The target is Anti-sigma factor antagonist, from Pseudomonadota bacterium, and the binder is a 66-residue minibinder.

Target sequence: MRWLKLPRRGVRRMNVTSRTEDGVVIVSVEGRVHRERARQFMLEAKLAIGDQWGGRVLLDCQNMTYISTAGLREVLLIAKKISRHQGRFAICTLAEGIDRAFEVIGFDQIIDIHKSSEAALASIS

Starting binder, the first current lead: MSEELLRKIKKASDKNPGLKKAQVNAFAEPPVDPKKGDVELYRRLAKVFPELRDVFLEQAEEAAKQ

Predicted starting complex, target first:
């Protein structure tokens, strides 16, 4: 039995896209960030950020419906890397249950979290 | 992680605010075995919150079944 050279399409319950708006790299995550997808999330986010670790980055979670503890760790690591490069990082539009988990874990003390993308963009402008 | 577990964590964290750094570090620590990341996390949290040790060890056992 050989290990298959499978394409990466068709099995994904998670989508990561990005755009730049007024000098801010906006990374949008959609769907469920399961533990087996956490490394993919990190890799796609790193690709979207590119060389802007010292710039302004927004994680838009409007369409994120679930995040695993592994996914939470990757978000924290992104935030720490941006901070080490003197950049600005914010998260917006977390679902209520996810927002509460960030608060209880203490991530809200080290990551700027906003209810809207407009507020988040204003905070890191 | 369930809302009830989060409420228990919040209660314990509020009683012991000096544990917040250890709590954040437990979530930040990379797993030794990526497939058992949740098991390792719950075992670390059992050490951070001794009053919730049995609760977290039960969560670790449940995570190990998945």
């Amino acid at each position: 039995m050989r290990w298959l050279k499978l394409p990466r399409r068709g099995v994904r319950r998670m989508n990561v896209t990005s755009r730049t708006e007024d000098g801010v790299v906006i990374v949008s995550v959609e769907g469920r960030v399961h533990r087996e997808r956490a490394r993919q999330f990190m890799l796609e986010a790193k690709l979207a950020i590119g060389d802007q670790w010292g710039g302004r980055v927004l994680l838009d979670c409007q369409n994120m419906t679930y995040i695993s503890t592994a996914g939470l760790r990757e978000v924290l690591l992104i935030a720490k890397k941006i901070s080490r490069h003197q950049g600005r990082f914010a998260i917006c539009t977390l679902a209520e249950g996810i927002d509460r988990a960030f608060e209880v874990i203490g991530f809200d003390q080290i990551i700027d979290i906003h209810k809207s993308s407009e507020a988040a963009l204003a905070s890191i402008s | 992680m369930s809302e009830e577990l989060l409420r228990k964590i919040k209660k314990a964290s509020d009683k012991n605010p000096g544990l917040k750094k250890a709590q954040v570090n437990a979530f930040a620590e990379p797993p030794v075995d990526p497939k058992k990341g949740d098991v390792e996390l719950y075992r670390r949290l059992a050490k951070v919150f001794p009053e919730l040790r049995d609760v977290f060890l039960e969560q670790a056992e449940e995570a190990a079944k998945q």

Every structure and every binding outcome described here was computed by a model; none was measured in the lab.

## Step 1: V24→I

V24 lies on the binder's helix 2, where its small nonpolar side chain packed against the target's G106. The change to isoleucine kept the nonpolar character and added one carbon.

The variant ranked worse than the current lead, so V24 stayed. The model could not place I24 with confidence, so no new contacts can be read. One inference is that the space beside G106 has little tolerance for extra bulk.

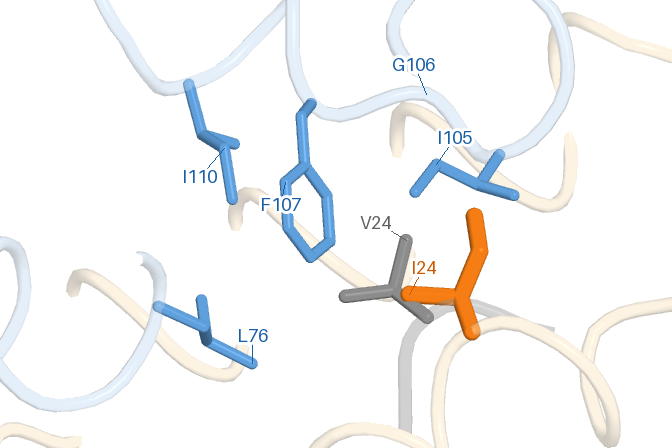
Close-up of V24→I, with the old side chain in gray, the new one in orange, and the target's residues, including G106, I105 and F107, in blue. Each close-up shows one of several predicted models, with close polar atoms joined by dashes; some don't hold up in repeat predictions, and the text doesn't count them.

## Step 2: L6→F and V24→L

Two changes were made together. L6, on the binder's helix 1, packed on the target's A101 and V104, both nonpolar. V24, on helix 2, packed on the target's G106. Phenylalanine and leucine are both nonpolar, but each is larger than the residue it replaced.

The modelled interface deteriorated, and the current lead was kept. Neither new side chain settled into a reliable position. Added size may have been the trouble, though the pair does not show which change mattered more.

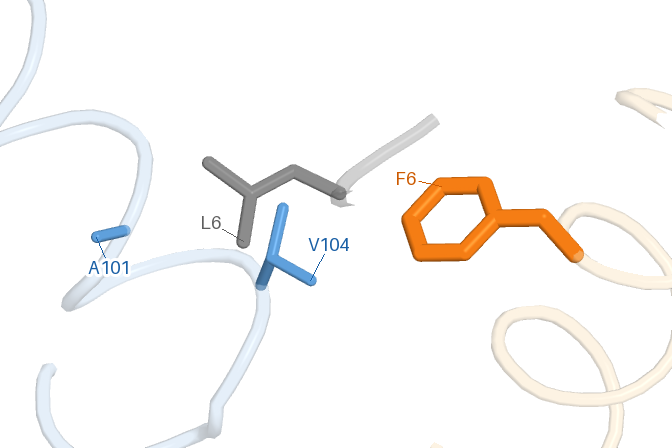
Close-up of L6→F laid onto the earlier design's pose, with the target's A101 and V104.

## Step 3: F27→H and R44→K

F27, on the binder's helix 2, packed on the target's I105 and F107, while its backbone hydrogen-bonded to the target's R73. R44, on helix 3, sat near R73, a pairing of like charges. Histidine is smaller and more polar than phenylalanine; lysine keeps arginine's positive charge.

This pair ranked worse than the current lead and was dropped. The model gave no dependable placement for H27 or K44. Histidine's polarity may suit the nonpolar I105 and F107 poorly, but the two changes were not separated.

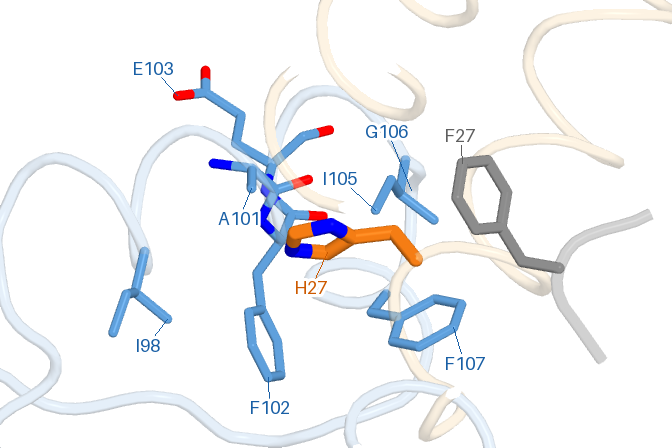
Close-up of F27→H laid onto the earlier design's pose, with target residues including I105, F107 and A101.

## Step 4: L41→Y

L41, on the binder's helix 3, packed on the target's T69. Tyrosine brought an aromatic ring and a hydroxyl group in place of a compact nonpolar side chain.

The change is predicted to be damaging, and L41 remained in the current lead. Y41 had no trustworthy position in the model. Its greater size is a possible reason, since the leucine was already in contact with T69.

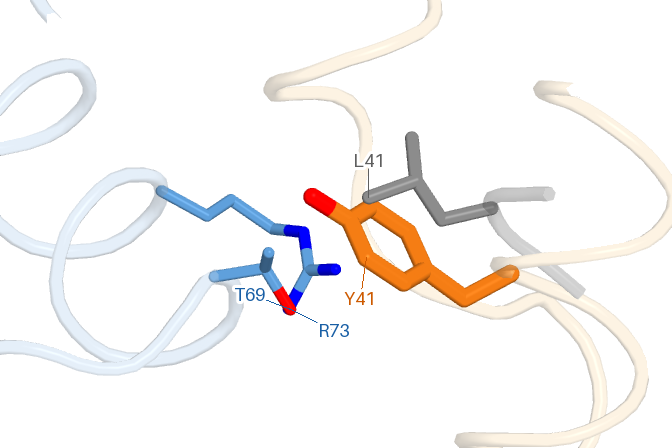
Close-up of L41→Y laid onto the earlier design's pose, with the target's T69 and R73.

## Step 5: E29→R

E29 sits in the binder's loop after helix 2. Its listed contact was a hydrogen bond from its backbone to the target's R73, not one from its acidic side chain. The change to arginine reversed the side chain's charge.

It is predicted to be tolerated: the variant ranked about level with the current lead, which was left unchanged. R29 made only slight contact with R73, and the binder's K20 lost its hydrogen bond to the backbone of the target's V104. The small overall effect may reflect how little the original side chain was doing at the interface.

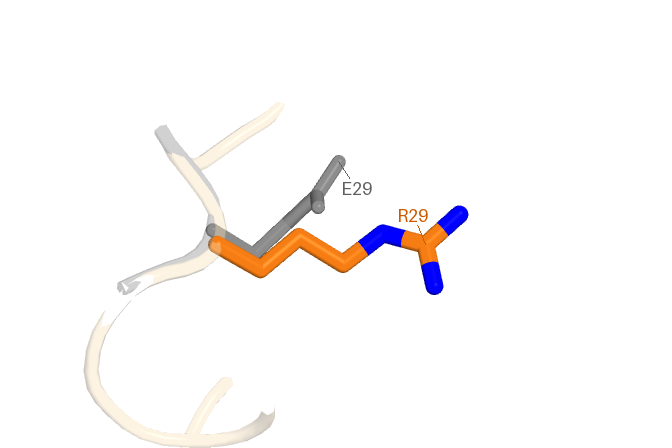
Close-up of E29→R, with no target residue close enough to be drawn.

## Step 6: V24→A and A28→V

Both residues are on the binder's helix 2. V24 packed on the target's G106, and A28 lightly touched the target's R73, L76 and K80. The changes removed bulk at position 24 and added it at position 28.

The pair ranked worse, and the current lead stood. Neither new side chain was confidently placed. Alanine may fill the space near G106 less well than valine, but the added bulk at position 28 could equally have contributed.

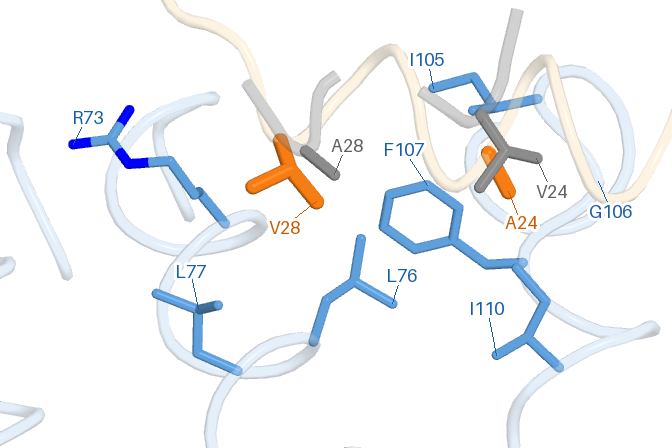
Close-up of V24→A and A28→V, with target residues including G106, L76 and R73.

## Step 7: F27→A

F27 still packed on the target's I105 and F107, and its backbone still hydrogen-bonded to R73. Alanine removed nearly all of the side chain, including its aromatic ring.

The modelled interface deteriorated, so F27 was retained. A27 could not be positioned reliably. Because this change was made alone, the result belongs to position 27, and the likely cause is the loss of a large nonpolar surface facing I105 and F107.

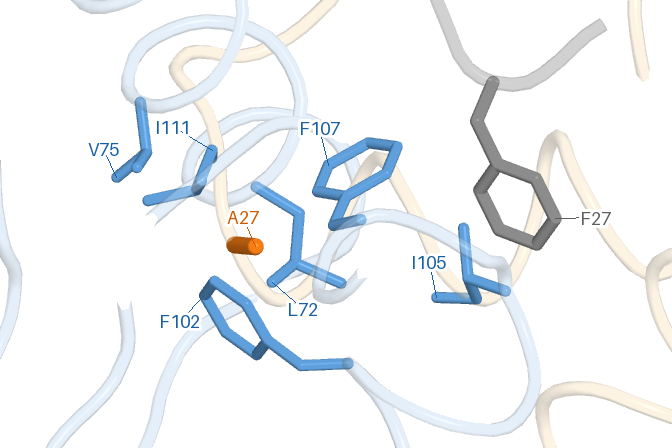
Close-up of F27→A laid onto the earlier design's pose, with target residues including I105, F107 and L72.

## Step 8: L6→K

On helix 1 of the binder, L6 packed on the target's A101 and V104. Lysine replaced its nonpolar side chain with a long, positively charged one.

The variant ranked worse than the current lead and was not carried forward. The model offered no reliable placement for K6. A charged group is probably a poor match for the nonpolar side chains of A101 and V104.

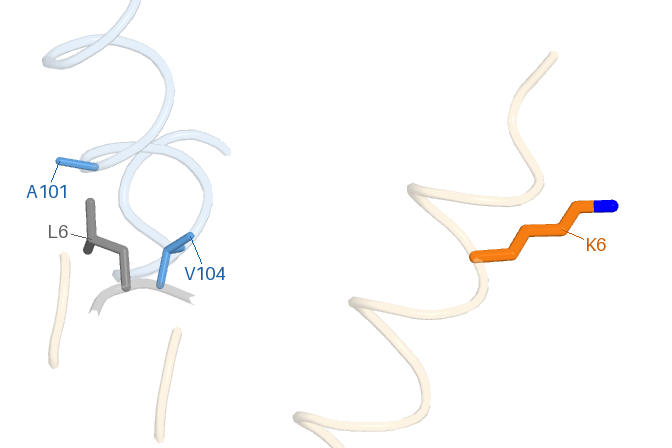
Close-up of L6→K laid onto the earlier design's pose, with the target's A101 and V104.

## Step 9: Q23→K

Q23, on the binder's helix 2, used its side chain to hydrogen-bond to the backbone of the target's V104 and I105. Lysine is also polar, but it carries a positive charge.

The change is predicted to be damaging, and Q23 stayed. K23 lacked a confident position. The likely difficulty is placing a charge beside the nonpolar side chains of V104 and I105.

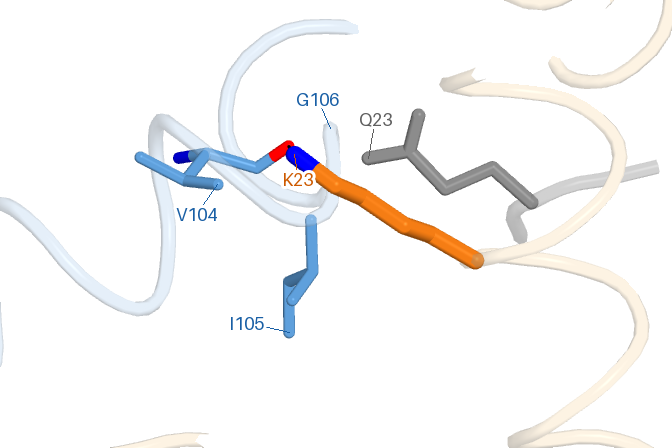
Close-up of Q23→K, with the target's V104, I105 and G106.

## Step 10: E29→Q and P31→D

These two changes fall in the binder's loop between helices 2 and 3. E29 made a backbone hydrogen bond to the target's R73, and P31 packed on the same arginine. Glutamine is the neutral relative of glutamate; aspartate brought a negative charge to position 31.

The pair ranked better and became the current lead. D31 formed a salt bridge with R73, a pairing of opposite charges, while Q29 only grazed that residue. The binder's P34 also gained a backbone hydrogen bond to the target's R35. The new salt bridge is a plausible source of the gain, but the changes were not tested apart.

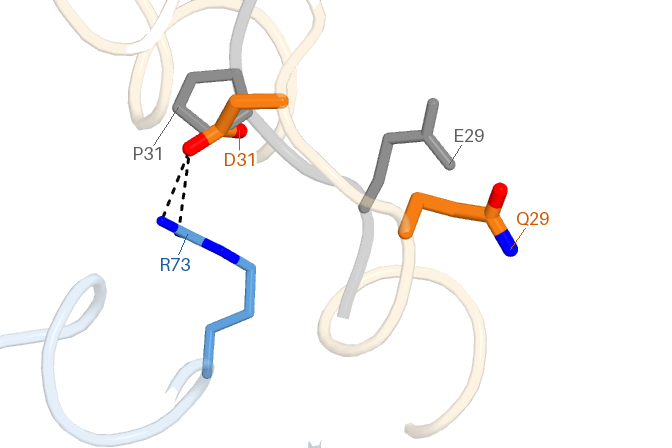
Close-up of P31→D and E29→Q, with the target's R73.

## Step 11: M1→S and Q23→R

M1, at the start of the binder, had no steady contact with the target. Q23 hydrogen-bonded to the backbone of the target's V104 and I105 and now also packed on I105. Serine is small and polar; arginine is long and positively charged.

The modelled interface deteriorated sharply, and the current lead was unchanged. Neither S1 nor R23 was placed with confidence. Arginine's charge near I105 is a reasonable suspect, as lysine's was, though M1→S came with it.

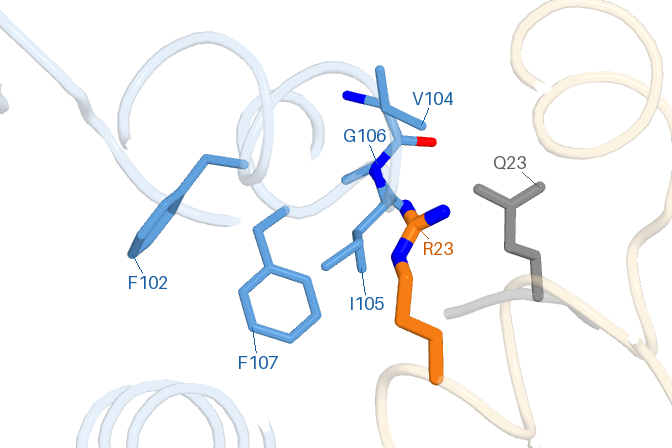
Close-up of Q23→R laid onto the earlier design's pose, with target residues including V104, I105 and G106.

## Step 12: K10→L and D31→F

K10, on the binder's helix 1, packed on the target's V104. D31, in the loop, held its salt bridge with the target's R73. Both changes replaced a charged side chain with a nonpolar one.

This pair ranked far worse than the current lead and was set aside. The model could not settle either L10 or F31. Phenylalanine cannot form a salt bridge with R73, which may account for part of the loss, but the effect of K10→L cannot be separated.

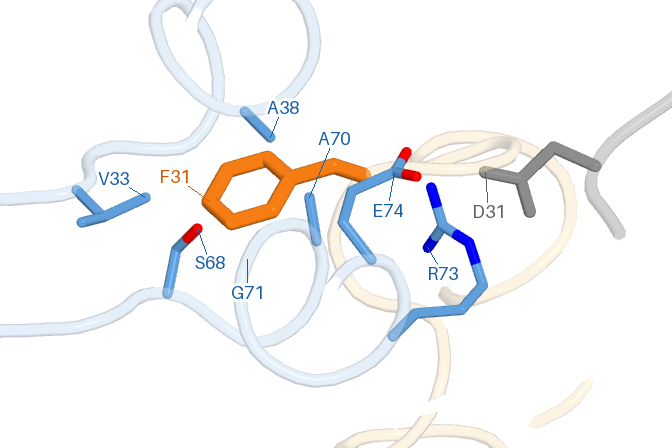
Close-up of D31→F laid onto the earlier design's pose, with target residues including R73, A70 and V33.

## Step 13: Q23→M

Q23's side chain hydrogen-bonded to the backbone of the target's V104 and I105 and packed on I105. Methionine has a similar length but is nonpolar and cannot replace those hydrogen bonds.

The change is predicted to be strongly advantageous, and it became the current lead. M23 packed on I105. Nearby, the binder's K20 gained contact with G106, V24 with I110, and F27 with T69. Some contacts went: F27 with I105, D38's hydrogen bond to T69, and P34's to R35. Nonpolar packing against I105 probably outweighed the lost hydrogen bonds.

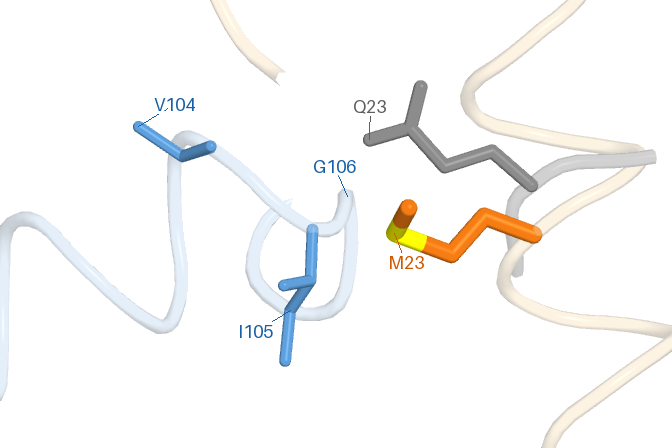
Close-up of Q23→M, with the target's V104, I105 and G106.

## Step 14: K10→A and K20→L

K10, on the binder's helix 1, packed on the target's V104. K20, on helix 2, packed on G106 and used its side chain to hydrogen-bond to the backbone of the target's E103. Alanine shortened the first side chain; leucine made the second nonpolar.

The variant ranked far worse, leaving the current lead in place. Neither replacement had a dependable position. Leucine cannot make K20's side-chain hydrogen bond, a likely cost, though the shortening at position 10 may matter too.

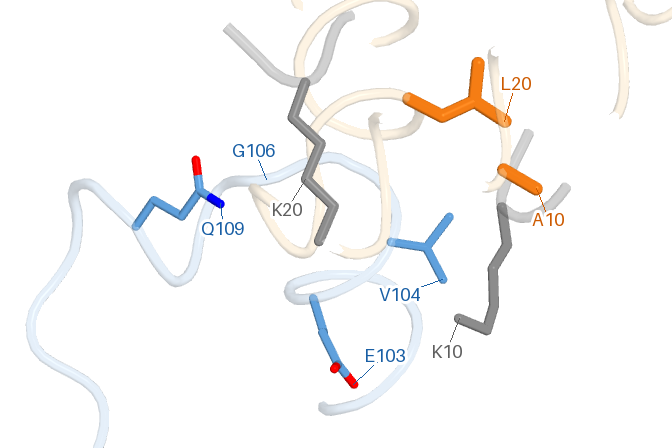
Close-up of K20→L and K10→A laid onto the earlier design's pose, with target residues including E103, V104 and G106.

## Step 15: D38→T and F49→V

D38, on the binder's helix 3, formed a salt bridge with the target's R35. F49, in a loop, had no steady contact with the target. Threonine is polar but uncharged, and valine is a smaller nonpolar residue.

The pair ranked better and was carried forward as the current lead. T38 made only light contact with R35 and A70, V49 still had no steady contact, and the binder's V24 lost its packing on L76. These contacts do not explain the gain, since a salt bridge disappeared and little visibly replaced it.

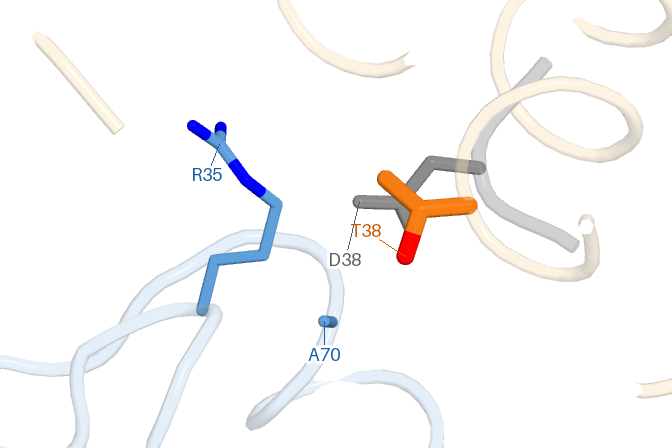
Close-up of D38→T, with the target's R35 and A70.

## Step 16: M23→K and R44→M

M23, on the binder's helix 2, packed on the target's I105. R44, on helix 3, remained near the like-charged R73. One change introduced a positive charge and the other removed one.

The modelled interface was much worse, and the current lead did not change. Neither K23 nor M44 could be placed reliably. The result fits the idea that a charge is unwelcome beside I105, although R44→M was made at the same time.

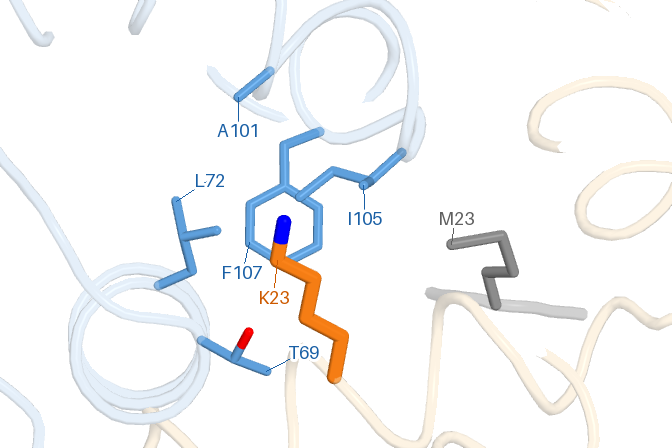
Close-up of M23→K laid onto the earlier design's pose, with target residues including I105, F107 and T69.

## Step 17: K20→L and A28→T

K20's side chain hydrogen-bonded to the backbone of the target's E103 and packed on V104 and G106. A28, on the same binder helix, packed on the target's K80. Leucine gave up a charge; threonine added some bulk and a hydroxyl group.

The pair ranked worse than the current lead and was rejected. Here the new side chains did have contacts: L20 packed on I105 and G106, and T28 on L76 and K80. The binder's M1 also gained packing on I105. The extra packing may not have repaid the loss of K20's hydrogen bond, but A28→T could have contributed.

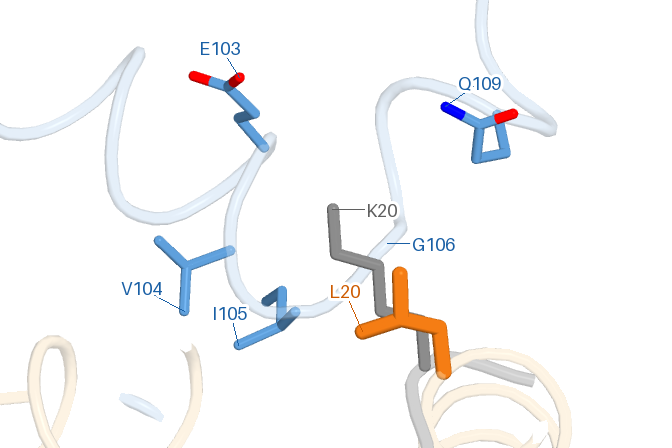
Close-up of K20→L, with target residues including E103, I105 and G106.

## Step 18: K36→L

K36 sits in the binder's loop before helix 3 and had no steady contact with the target. Leucine replaced its positive charge with a nonpolar side chain.

The change is predicted to be advantageous, and it was carried forward. L36 made no steady contact with the target either. Elsewhere, the binder's M1 packed on I105 and T38 on A70. Those contacts accompany the gain, but they do not show how position 36 produced it.

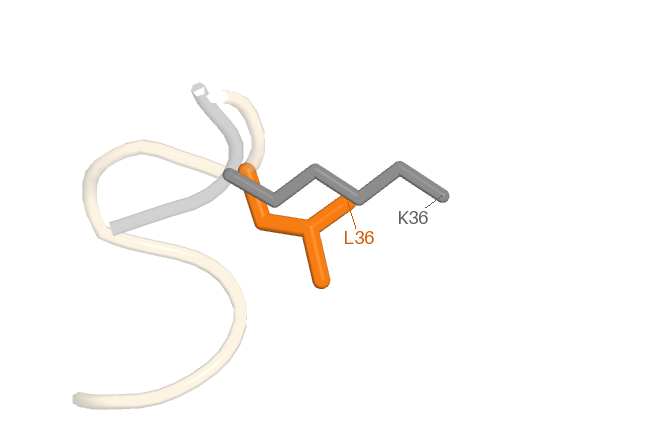
Close-up of K36→L, with no target residue close enough to be drawn.

## The final design

The design from step 18 is the overall best, and it ranked far better than the starting binder. It carries M23, Q29, D31, L36, T38 and V49.

Final binder sequence: MSEELLRKIKKASDKNPGLKKAMVNAFAQPDVDPKLGTVELYRRLAKVVPELRDVFLEQAEEAAKQ

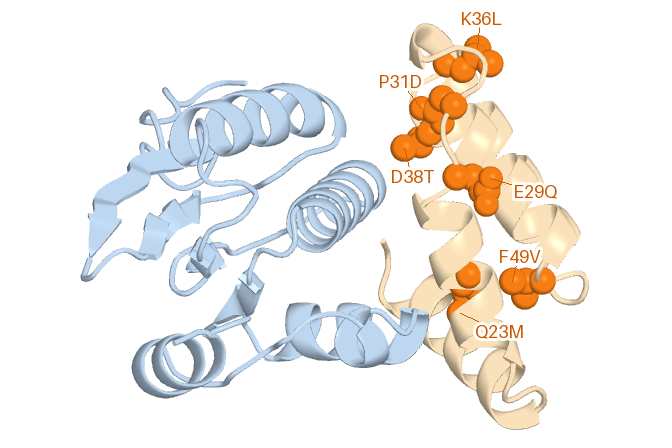
The whole final complex, with the target in pale blue, the binder in pale orange, and the side chains that differ from the start shown as orange spheres.

## What this target wants from a binder

The predictions favor a nonpolar core on the binder's helices 1 and 2, facing the target's A101, V104, I105, G106 and F107. Position 23 gives the clearest lesson: methionine improved the modelled interface by itself, whereas lysine by itself was damaging, and the other charged variants there also ranked worse in pairs. Position 6 favors leucine over lysine; phenylalanine failed only alongside another change. Position 27 favors phenylalanine over alanine. Position 24 favors valine over isoleucine, and the paired trials of leucine and alanine give no reason to depart from it. On helix 3, leucine at position 41 is preferred to tyrosine.

Charge is best used selectively. D31 forms a modelled salt bridge with the target's R73, and K20 hydrogen-bonds to the backbone of E103. Keeping both is sensible, although every change at these positions was tested in a pair. Position 29 appears more forgiving, as its contact with R73 comes from the backbone.

What to avoid is a positive charge facing I105, or extra bulk beside G106. Not every salt bridge needs protecting: the design improved when D38 lost its link to R35, though F49→V came with that change. K36→L adds a last caution, because a residue without steady target contact can still alter the prediction for reasons the contacts do not reveal.